The binder covers a largely nonpolar surface on a putative PIN family toxin from Betaproteobacteria. Two helical stretches of the target, one rich in proline and the other near the C terminus, form most of this patch, with charged residues around its rim.

Target sequence: MLRLVLDTNVVLDLLYWNDPAAIPLQLGLDCGAARLLCDAACLEELRRVLRLTRFGLDEPAQARLWQRYRDTCEPVATPPAPSHPLPRCKDPDDQKFLELAFAGVADLLVTKDKALLALARRRKALGRLAIVTPAEAGLRLAPAFRPDATETAA

Starting design, a helical minibinder of 88 residues: MEEHIKRLMRIVKRTKGKGDKERRREALESLMALYIMKNYSPDIRRYMRENPDSDESAAEVAYKLVDKKKYKEWLKEELEEVEEEEKQ

The two are predicted to dock like this:
């Protein structure tokens, strides 16, 4: 069971099911080997982004998508300040995902954002956390890692 | 899975030489992941079972196992299939 934090853009890619970058992640999540994490700050950003006119969503549709995602996630009580220094993302709006990932003991932070991905090489600072693209996340979740016991013979 | 592959290949076709390099890169990355899922899942599963002390991720194992020339041949075949379907 892998514990995942998704940045807001990845959540949106999944909610529409049509973004090419999210297809491997979607297939990996369908295998049921993942637990999505959320906290108040990340959910509030999703709420604000869903209101943007470029998505063309009325208020009931915004609420349905927001509640569906919230109800899918395991809630995490992220502290207002971390107990130790975290890697610093150049985009301060994205720092909340790192804070959630550490507070929730996430395995993967899934993002398309170059500023977050630039931190992926900081292996000592990240510990067990890996910062990955949606495609890499899909590979890590794939059913190759969820064997049917009868398929292992030959 | 096959419908996702065709959708991604249409994106790759539409972005050829168009300056939409980010979208093209994302589609190709997704295609590689789907190719691995489709063709190497049993091999990766076997490797992980036989190497329980390894700290390699599934992606690292996949990267070692994938034949890059066969992958490129597969991409060409899928593109040709999408192009033929569009003529119909």
């Amino acid at each position: 069971m892998l514990r995942l934090v998704l940045d807001t853009n990845v959540v949106l890619d999944l909610l529409y099911w049509n973004d090419p970058a999210a297809i491997p992640l979607q297939l990996g999540l369908d295998c049921g080997a993942a637990r999505l994490l959320c906290d108040a700050a990340c959910l509030e950003e999703l709420r604000r982004v869903l209101r943007l006119t470029r998505f063309g969503l009325d208020e009931p549709a915004q609420a349905r998508l927001w509640q569906r995602y919230r109800d899918t996630c395991e809630p995490v009580a992220t502290p207002p300040a971390p107990s130790h220094p975290l890697p610093r993302c150049k985009d301060p709006d994205d720092q909340k995902f790192l804070e959630l990932a550490f507070a929730g003991v996430a395995d993967l932070l899934v993002t398309k954002d170059k500023a977050l991905l630039a931190l992926a090489r900081r292996r000592k600072a990240l510990g067990r956390l890996a910062i990955v693209t949606p495609a890499e996340a899909g590979l890590r979740l794939a059913p190759a890692f969820r064997p049917d016991a009868t398929e292992t013979a030959a | 899975m096959e419908e996702h592959i065709k959708r991604l290949m249409r994106i790759v076709k539409r972005t050829k030489g168009k300056g939409d390099k980010e979208r093209r890169r994302e589609a190709l990355e997704s295609l590689m992941a789907l190719y691995i899922m489709k063709n190497y899942s049993p091999d990766i599963r076997r490797y992980m079972r036989e190497n329980p002390d390894s700290d390699e991720s599934a992606a690292e194992v996949a990267y070692k196992l994938v034949d890059k020339k066969k992958y490129k041949e597969w991409l060409k075949e899928e593109l040709e299939e999408v192009e033929e379907e569009e003529k119909q």

The binder's first helix lies against target Pro20, Ile23 and Leu27, while its second runs across Pro24 and Leu139 toward Ala144. All structures and binding effects here are computed, reflecting a prediction's judgment of the interface rather than a measurement. Each variant is built on the current lead, the best design so far, and compared with it. Replaced residues always belong to the binder.

The first variant has leucine in place of His4, a first-helix residue resting on target Ile23 and Leu27. The predicted effect is unfavorable for binding. No reliable arrangement of the complex emerges. Leucine would seem to suit these nonpolar neighbors, so the flat shape or polar edge of histidine may matter.

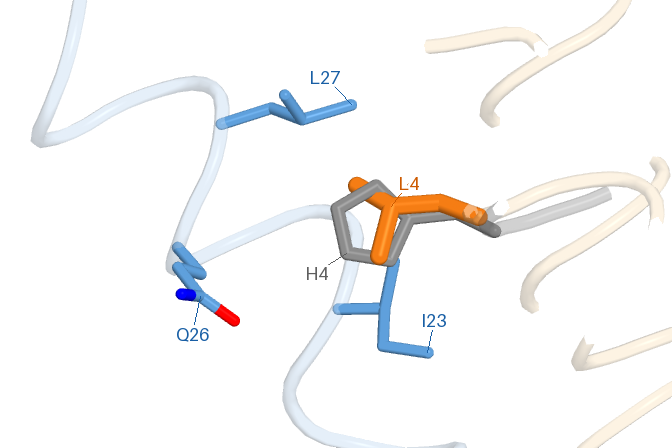
Leucine in place of His4 near target Ile23 and Leu27, with the old side chain gray, the new one orange and target residues blue. The close-ups each come from a single predicted structure, whose polar contacts are dashed; the discussion ignores those that don't recur across predictions.

Met37, on the second helix, reaches target Pro24, Gly138, Leu139 and Ala142. With valine in place of Met37, the complex is predicted to form far less readily. The binder's position becomes uncertain, probably because a short, branched side chain cannot span both target stretches as flexible methionine does.

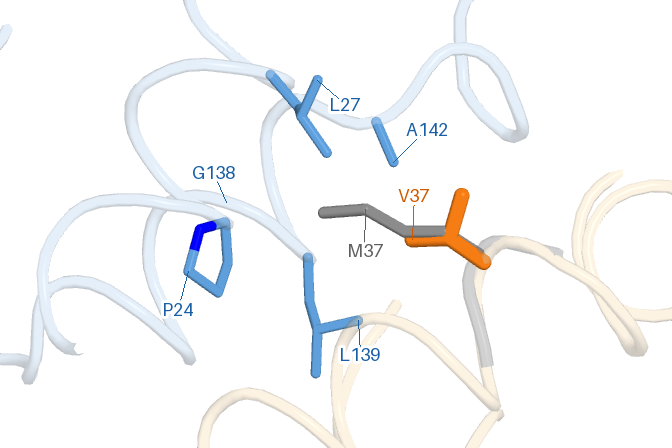
Valine in place of Met37, laid onto the earlier pose, among target Pro24, Leu27, Gly138, Leu139 and Ala142.

One turn earlier, Ala33 sits against target Pro24 and Leu139. Glutamate in place of Ala33 is a predicted loss for binding. No dependable complex is found; a larger, charged group is presumably hard to bury between these nonpolar residues.

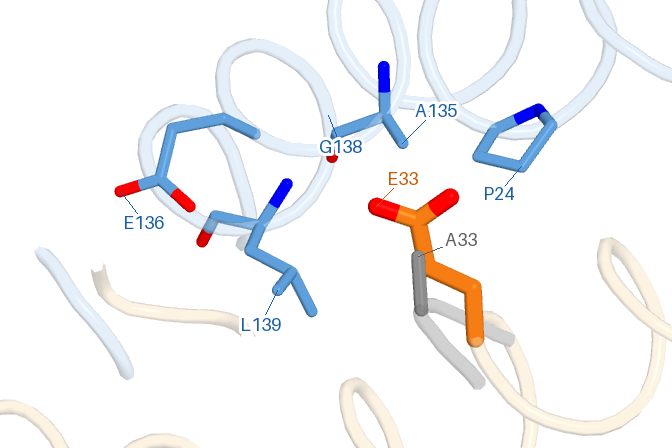
Glutamate in place of Ala33, with target Pro24, Ala135, Glu136 and Leu139.

The next variant puts tyrosine in place of Ile36, which also leans on target Leu139 from the second helix. Predicted affinity rises sharply, and this variant becomes the current lead. Tyr36 keeps the contact, and binder Ala58 now meets Leu139 while Ala33 lets go of it. The broad aromatic ring may cover the leucine better and help seat the third helix.

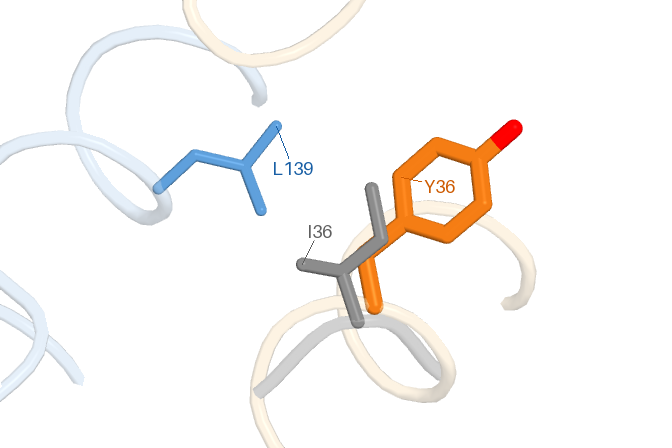
Tyrosine in place of Ile36 beside target Leu139.

Ser30, in the second helix, hydrogen bonds to the backbone of target Pro20 and touches Pro24. With glycine in place of Ser30, the binder is predicted to be much looser than the current lead. Its placement is unresolved. Glycine has no hydroxyl to offer and tends to destabilize helices, and either could explain the result.

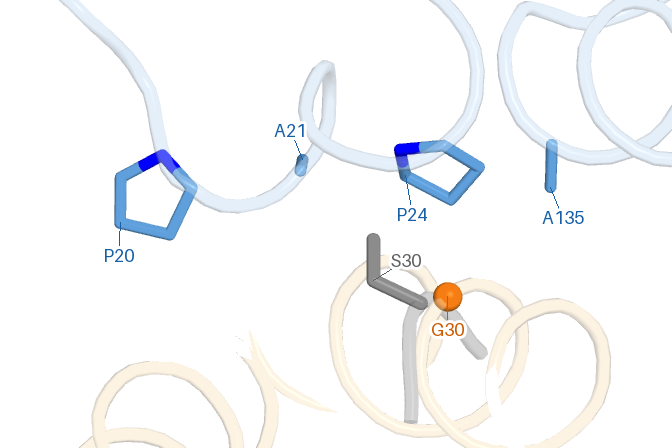
Glycine in place of Ser30 near target Pro20, Ala21 and Pro24.

Three second-helix replacements come together: methionine in place of Tyr36, lysine in place of Ser41 and lysine in place of Arg45. Tyr36 covers target Leu139, Ser41 grazes Ala142 and Ala144, and Arg45 hydrogen bonds to the Ala144 backbone. This form is expected to grip the target far less tightly. It has no trustworthy pose. Losing the ring is a plausible cause, but the three effects cannot be separated.

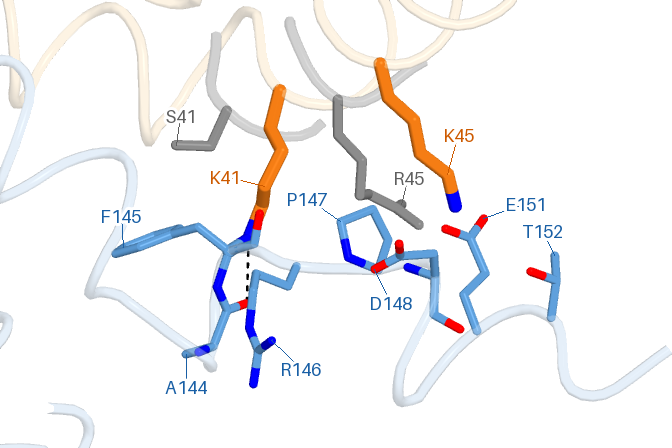
Lysines in place of Ser41 and Arg45, along target Ala144 to Asp148.

Ala58, in the third helix, touches target Leu139 and makes a backbone hydrogen bond to Glu136. For glycine in place of Ala58, the computed effect is strongly unfavorable. The hydrogen bond survives, but both this position and binder Met37 lose Leu139. Fresh contacts elsewhere, including Ala33 with Leu139, evidently do not compensate. The methyl group probably supplies both packing and helix stability.

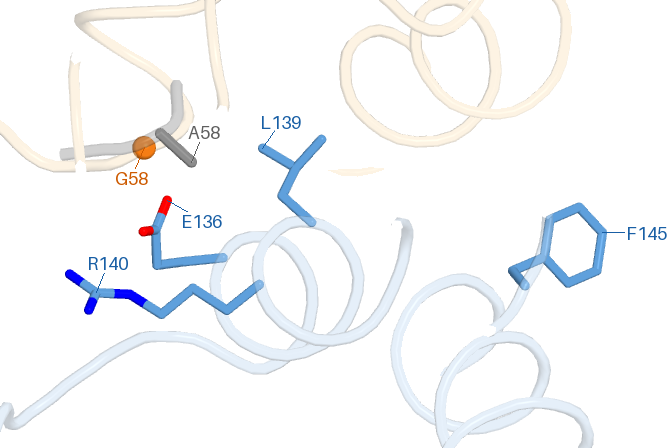
Glycine in place of Ala58, with target Glu136, Leu139, Arg140 and Phe145.

In the adjoining loop, Ser57 only brushes target Glu136 and Arg140. With aspartate in place of Ser57, the complex is predicted to form more readily, and the replacement joins Tyr36 in the current lead. Asp57 makes a salt bridge with Arg140. The binder also shifts, pairing its Arg23 with target Asp19 and moving its Glu26 away from that like charge. Better charge matching around the rim is the likely benefit.

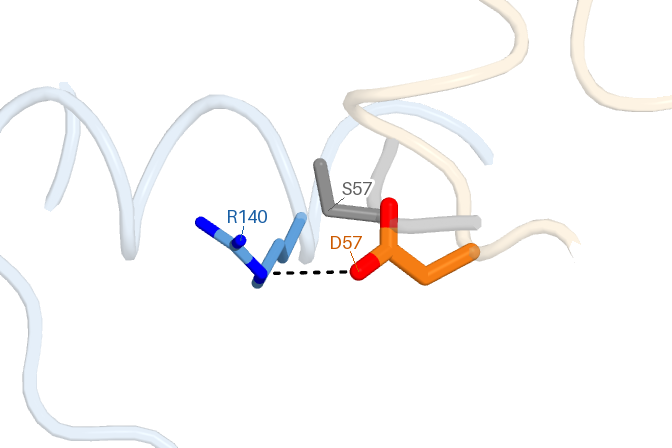
Aspartate in place of Ser57 beside target Arg140, with the old binder laid onto the new pose.

Another variant combines isoleucine in place of His4, aspartate in place of Ala58 and valine in place of Glu77. His4 touches target Ile23, Ala58 now lies against Arg140 and Pro143, and Glu77, in the fourth helix, has no steady partner. The combination is a large predicted loss for binding. No convincing complex results. Positions 4 and 58 have each proved sensitive already, though neither can be singled out here.

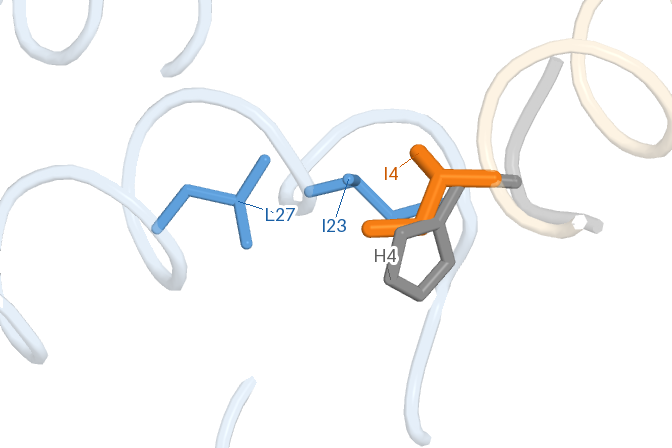
Isoleucine in place of His4, laid onto the earlier pose, near target Ile23 and Leu27.

In the current lead, Ser41 hydrogen bonds to the backbone of target Ala142 and touches Phe145. With asparagine in place of Ser41, predicted affinity falls steeply. Asn41 rests on Ala144 without that bond, the binder shifts, and its Met1 and Met37 lose Phe145. The longer amide probably cannot fit where the small hydroxyl does.

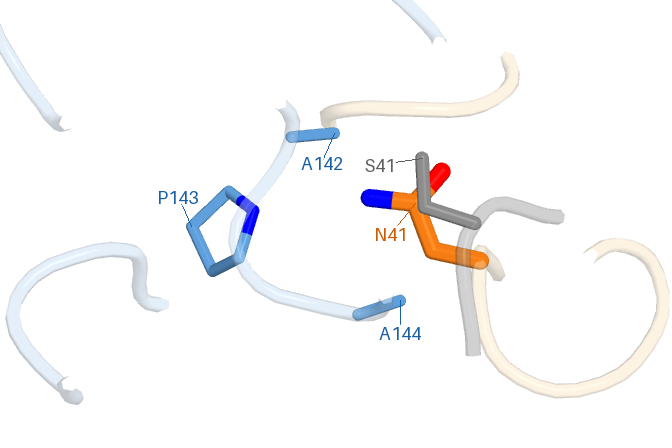
Asparagine in place of Ser41 near target Ala142, Pro143 and Ala144, with the old binder laid onto the new pose.

Next come phenylalanine in place of Leu8, tryptophan in place of Tyr36 and lysine in place of Pro42. Leu8 rests on target Pro20, Tyr36 on Leu139, and Pro42 just reaches Pro147. The resulting binder is predicted to be far looser than the current lead. It cannot be placed with assurance. Larger rings may crowd the interface, or removing proline may reshape the second helix.

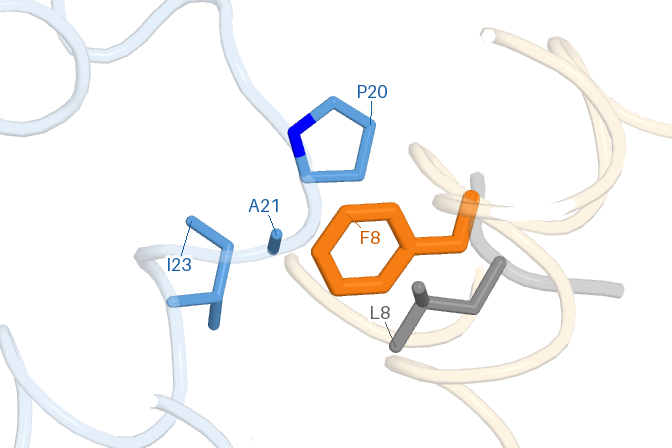
Phenylalanine in place of Leu8 near target Pro20, Ala21 and Ile23.

Asp43, in the second helix, makes no lasting contact with the target. The form with glutamate in place of Asp43 is expected to grip about as tightly, and the current lead stays. Glu43 likewise touches nothing on the target and keeps the same charge.

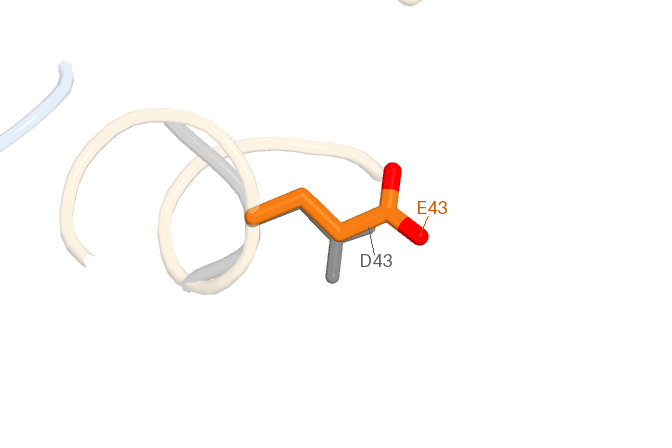
Glutamate in place of Asp43, with no target residue close enough to draw.

Arginine in place of Glu2 reverses a charge at the start of the first helix, where the glutamate has no steady target partner. The predicted effect is roughly neutral, and the replacement is not kept. Arg2 finds no regular partner either, which probably explains the indifference.

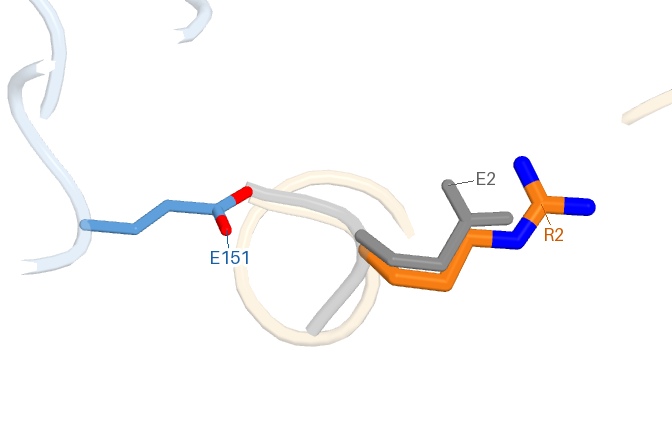
Arginine in place of Glu2, with target Glu151.

A further variant has isoleucine in place of Met1, isoleucine in place of Leu34 and glycine in place of Asp57. Met1 touches target Leu27 and Phe145, Leu34 lies on Ile23 and Pro24, and Asp57 pairs with Arg140. The complex is predicted to form much less readily. In a shifted pose, Ile1 adds Glu151, Ile34 moves to Leu27, and Gly57 only skims Glu136. The salt bridge disappears, as do the hydrogen bonds from binder Ser30 and Ser41. Those losses could explain the decline, but no single replacement can be blamed.

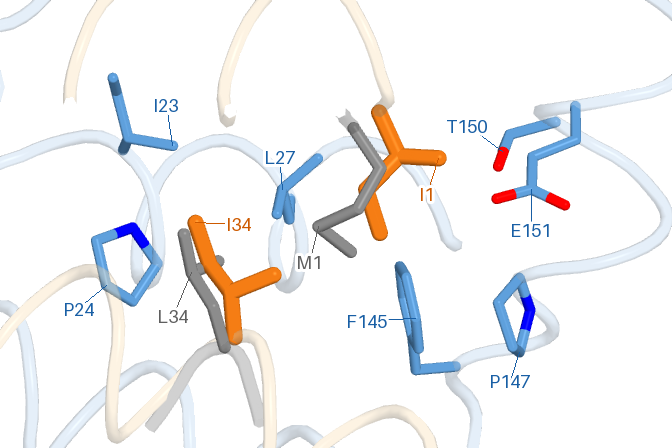
Isoleucines in place of Met1 and Leu34, with target Ile23, Pro24, Leu27, Phe145 and Glu151.

Glu3, in the first helix, has no consistent contact with the target. Lysine in place of Glu3 is predicted to be about binding-neutral and is not carried forward. Lys3 also stays clear of the target, so its charge seems to matter little.

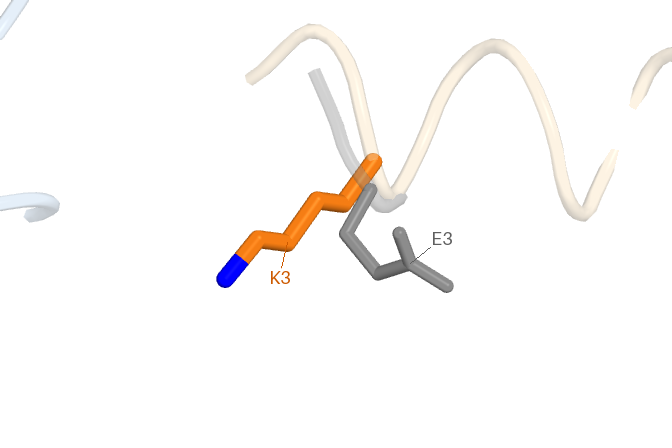
Lysine in place of Glu3, with no target residue close enough to draw.

Arginine in place of Glu2 is now combined with isoleucine in place of Met9 and isoleucine in place of Leu34. Of the old residues, only Leu34 steadily touches the target, at Ile23 and Pro24. Predicted affinity rises, and all three replacements enter the current lead. Ile34 keeps the same partners, while Arg2 and Ile9 have none. Binder Ala33 regains Leu139, although a few contacts elsewhere lapse. The contacts do not clearly explain the gain. Since Arg2 alone was neutral, the isoleucines or the combination may be responsible.

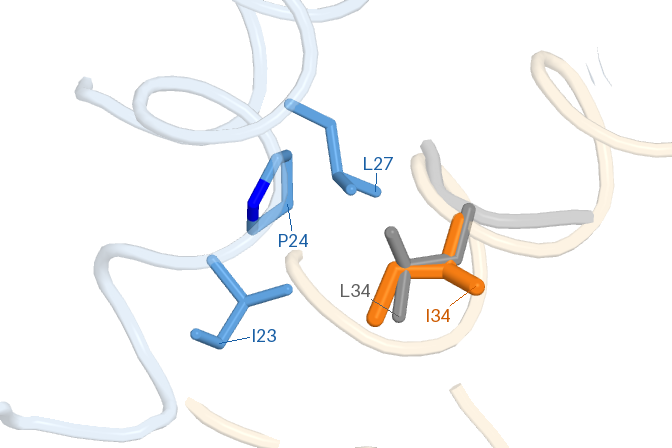
Isoleucine in place of Leu34 against target Ile23, Pro24 and Leu27.

Leu8, in the first helix, lies on target Pro20. With lysine in place of Leu8, the binder is predicted to be much looser than the current lead. No well-defined complex is obtained, probably because a charged side chain makes a poor cover for the nonpolar proline ring.

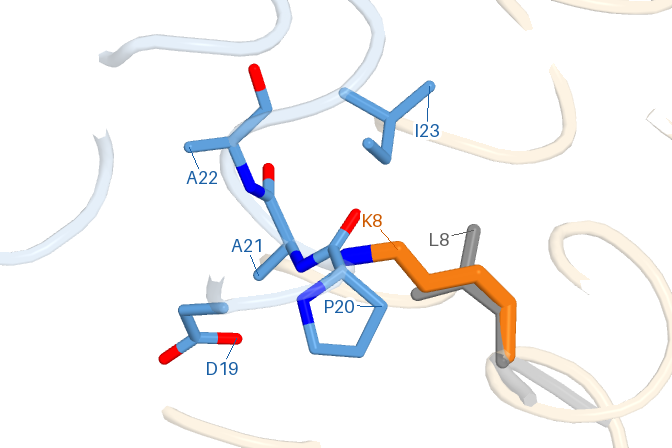
Lysine in place of Leu8, laid onto the earlier pose, beside target Asp19 to Ile23.

The best design overall carries Arg2, Ile9, Ile34, Tyr36 and Asp57. It has a confidently modelled interface and is predicted to bind far better than the starting design.

Final sequence: MREHIKRLIRIVKRTKGKGDKERRREALESLMAIYYMKNYSPDIRRYMRENPDSDEDAAEVAYKLVDKKKYKEWLKEELEEVEEEEKQ

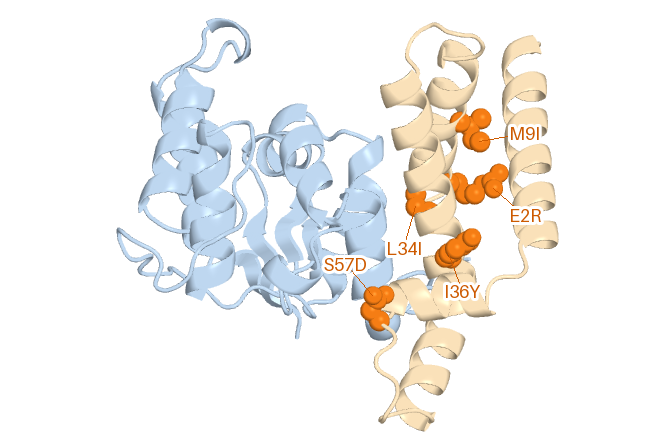
The final complex, with the target pale blue, the binder pale orange and the side chains that differ from the start as orange spheres.

The predictions favor closely fitted nonpolar cover over target Pro20, Ile23, Pro24 and Leu139. On the binder, that means leucine at position 8, a small alanine at 33, isoleucine or leucine at 34, tyrosine at 36 and a long methionine at 37. Histidine is preferred to leucine at 4, and alanine to glycine at 58.

Around this center, the predictions favor serines at binder positions 30 and 41, bonding to the target backbone at Ala21 and Ala142, and aspartate at 57, paired with target Arg140. Binder Arg23 and Glu26 add salt bridges to target Asp19 and Lys112, though neither was varied. Positions 2, 3 and 43 tolerate the changes tried. The things to avoid are charge at 8 or 33, a shorter side chain at 37, a larger one at 41, and glycine at 30 or 58.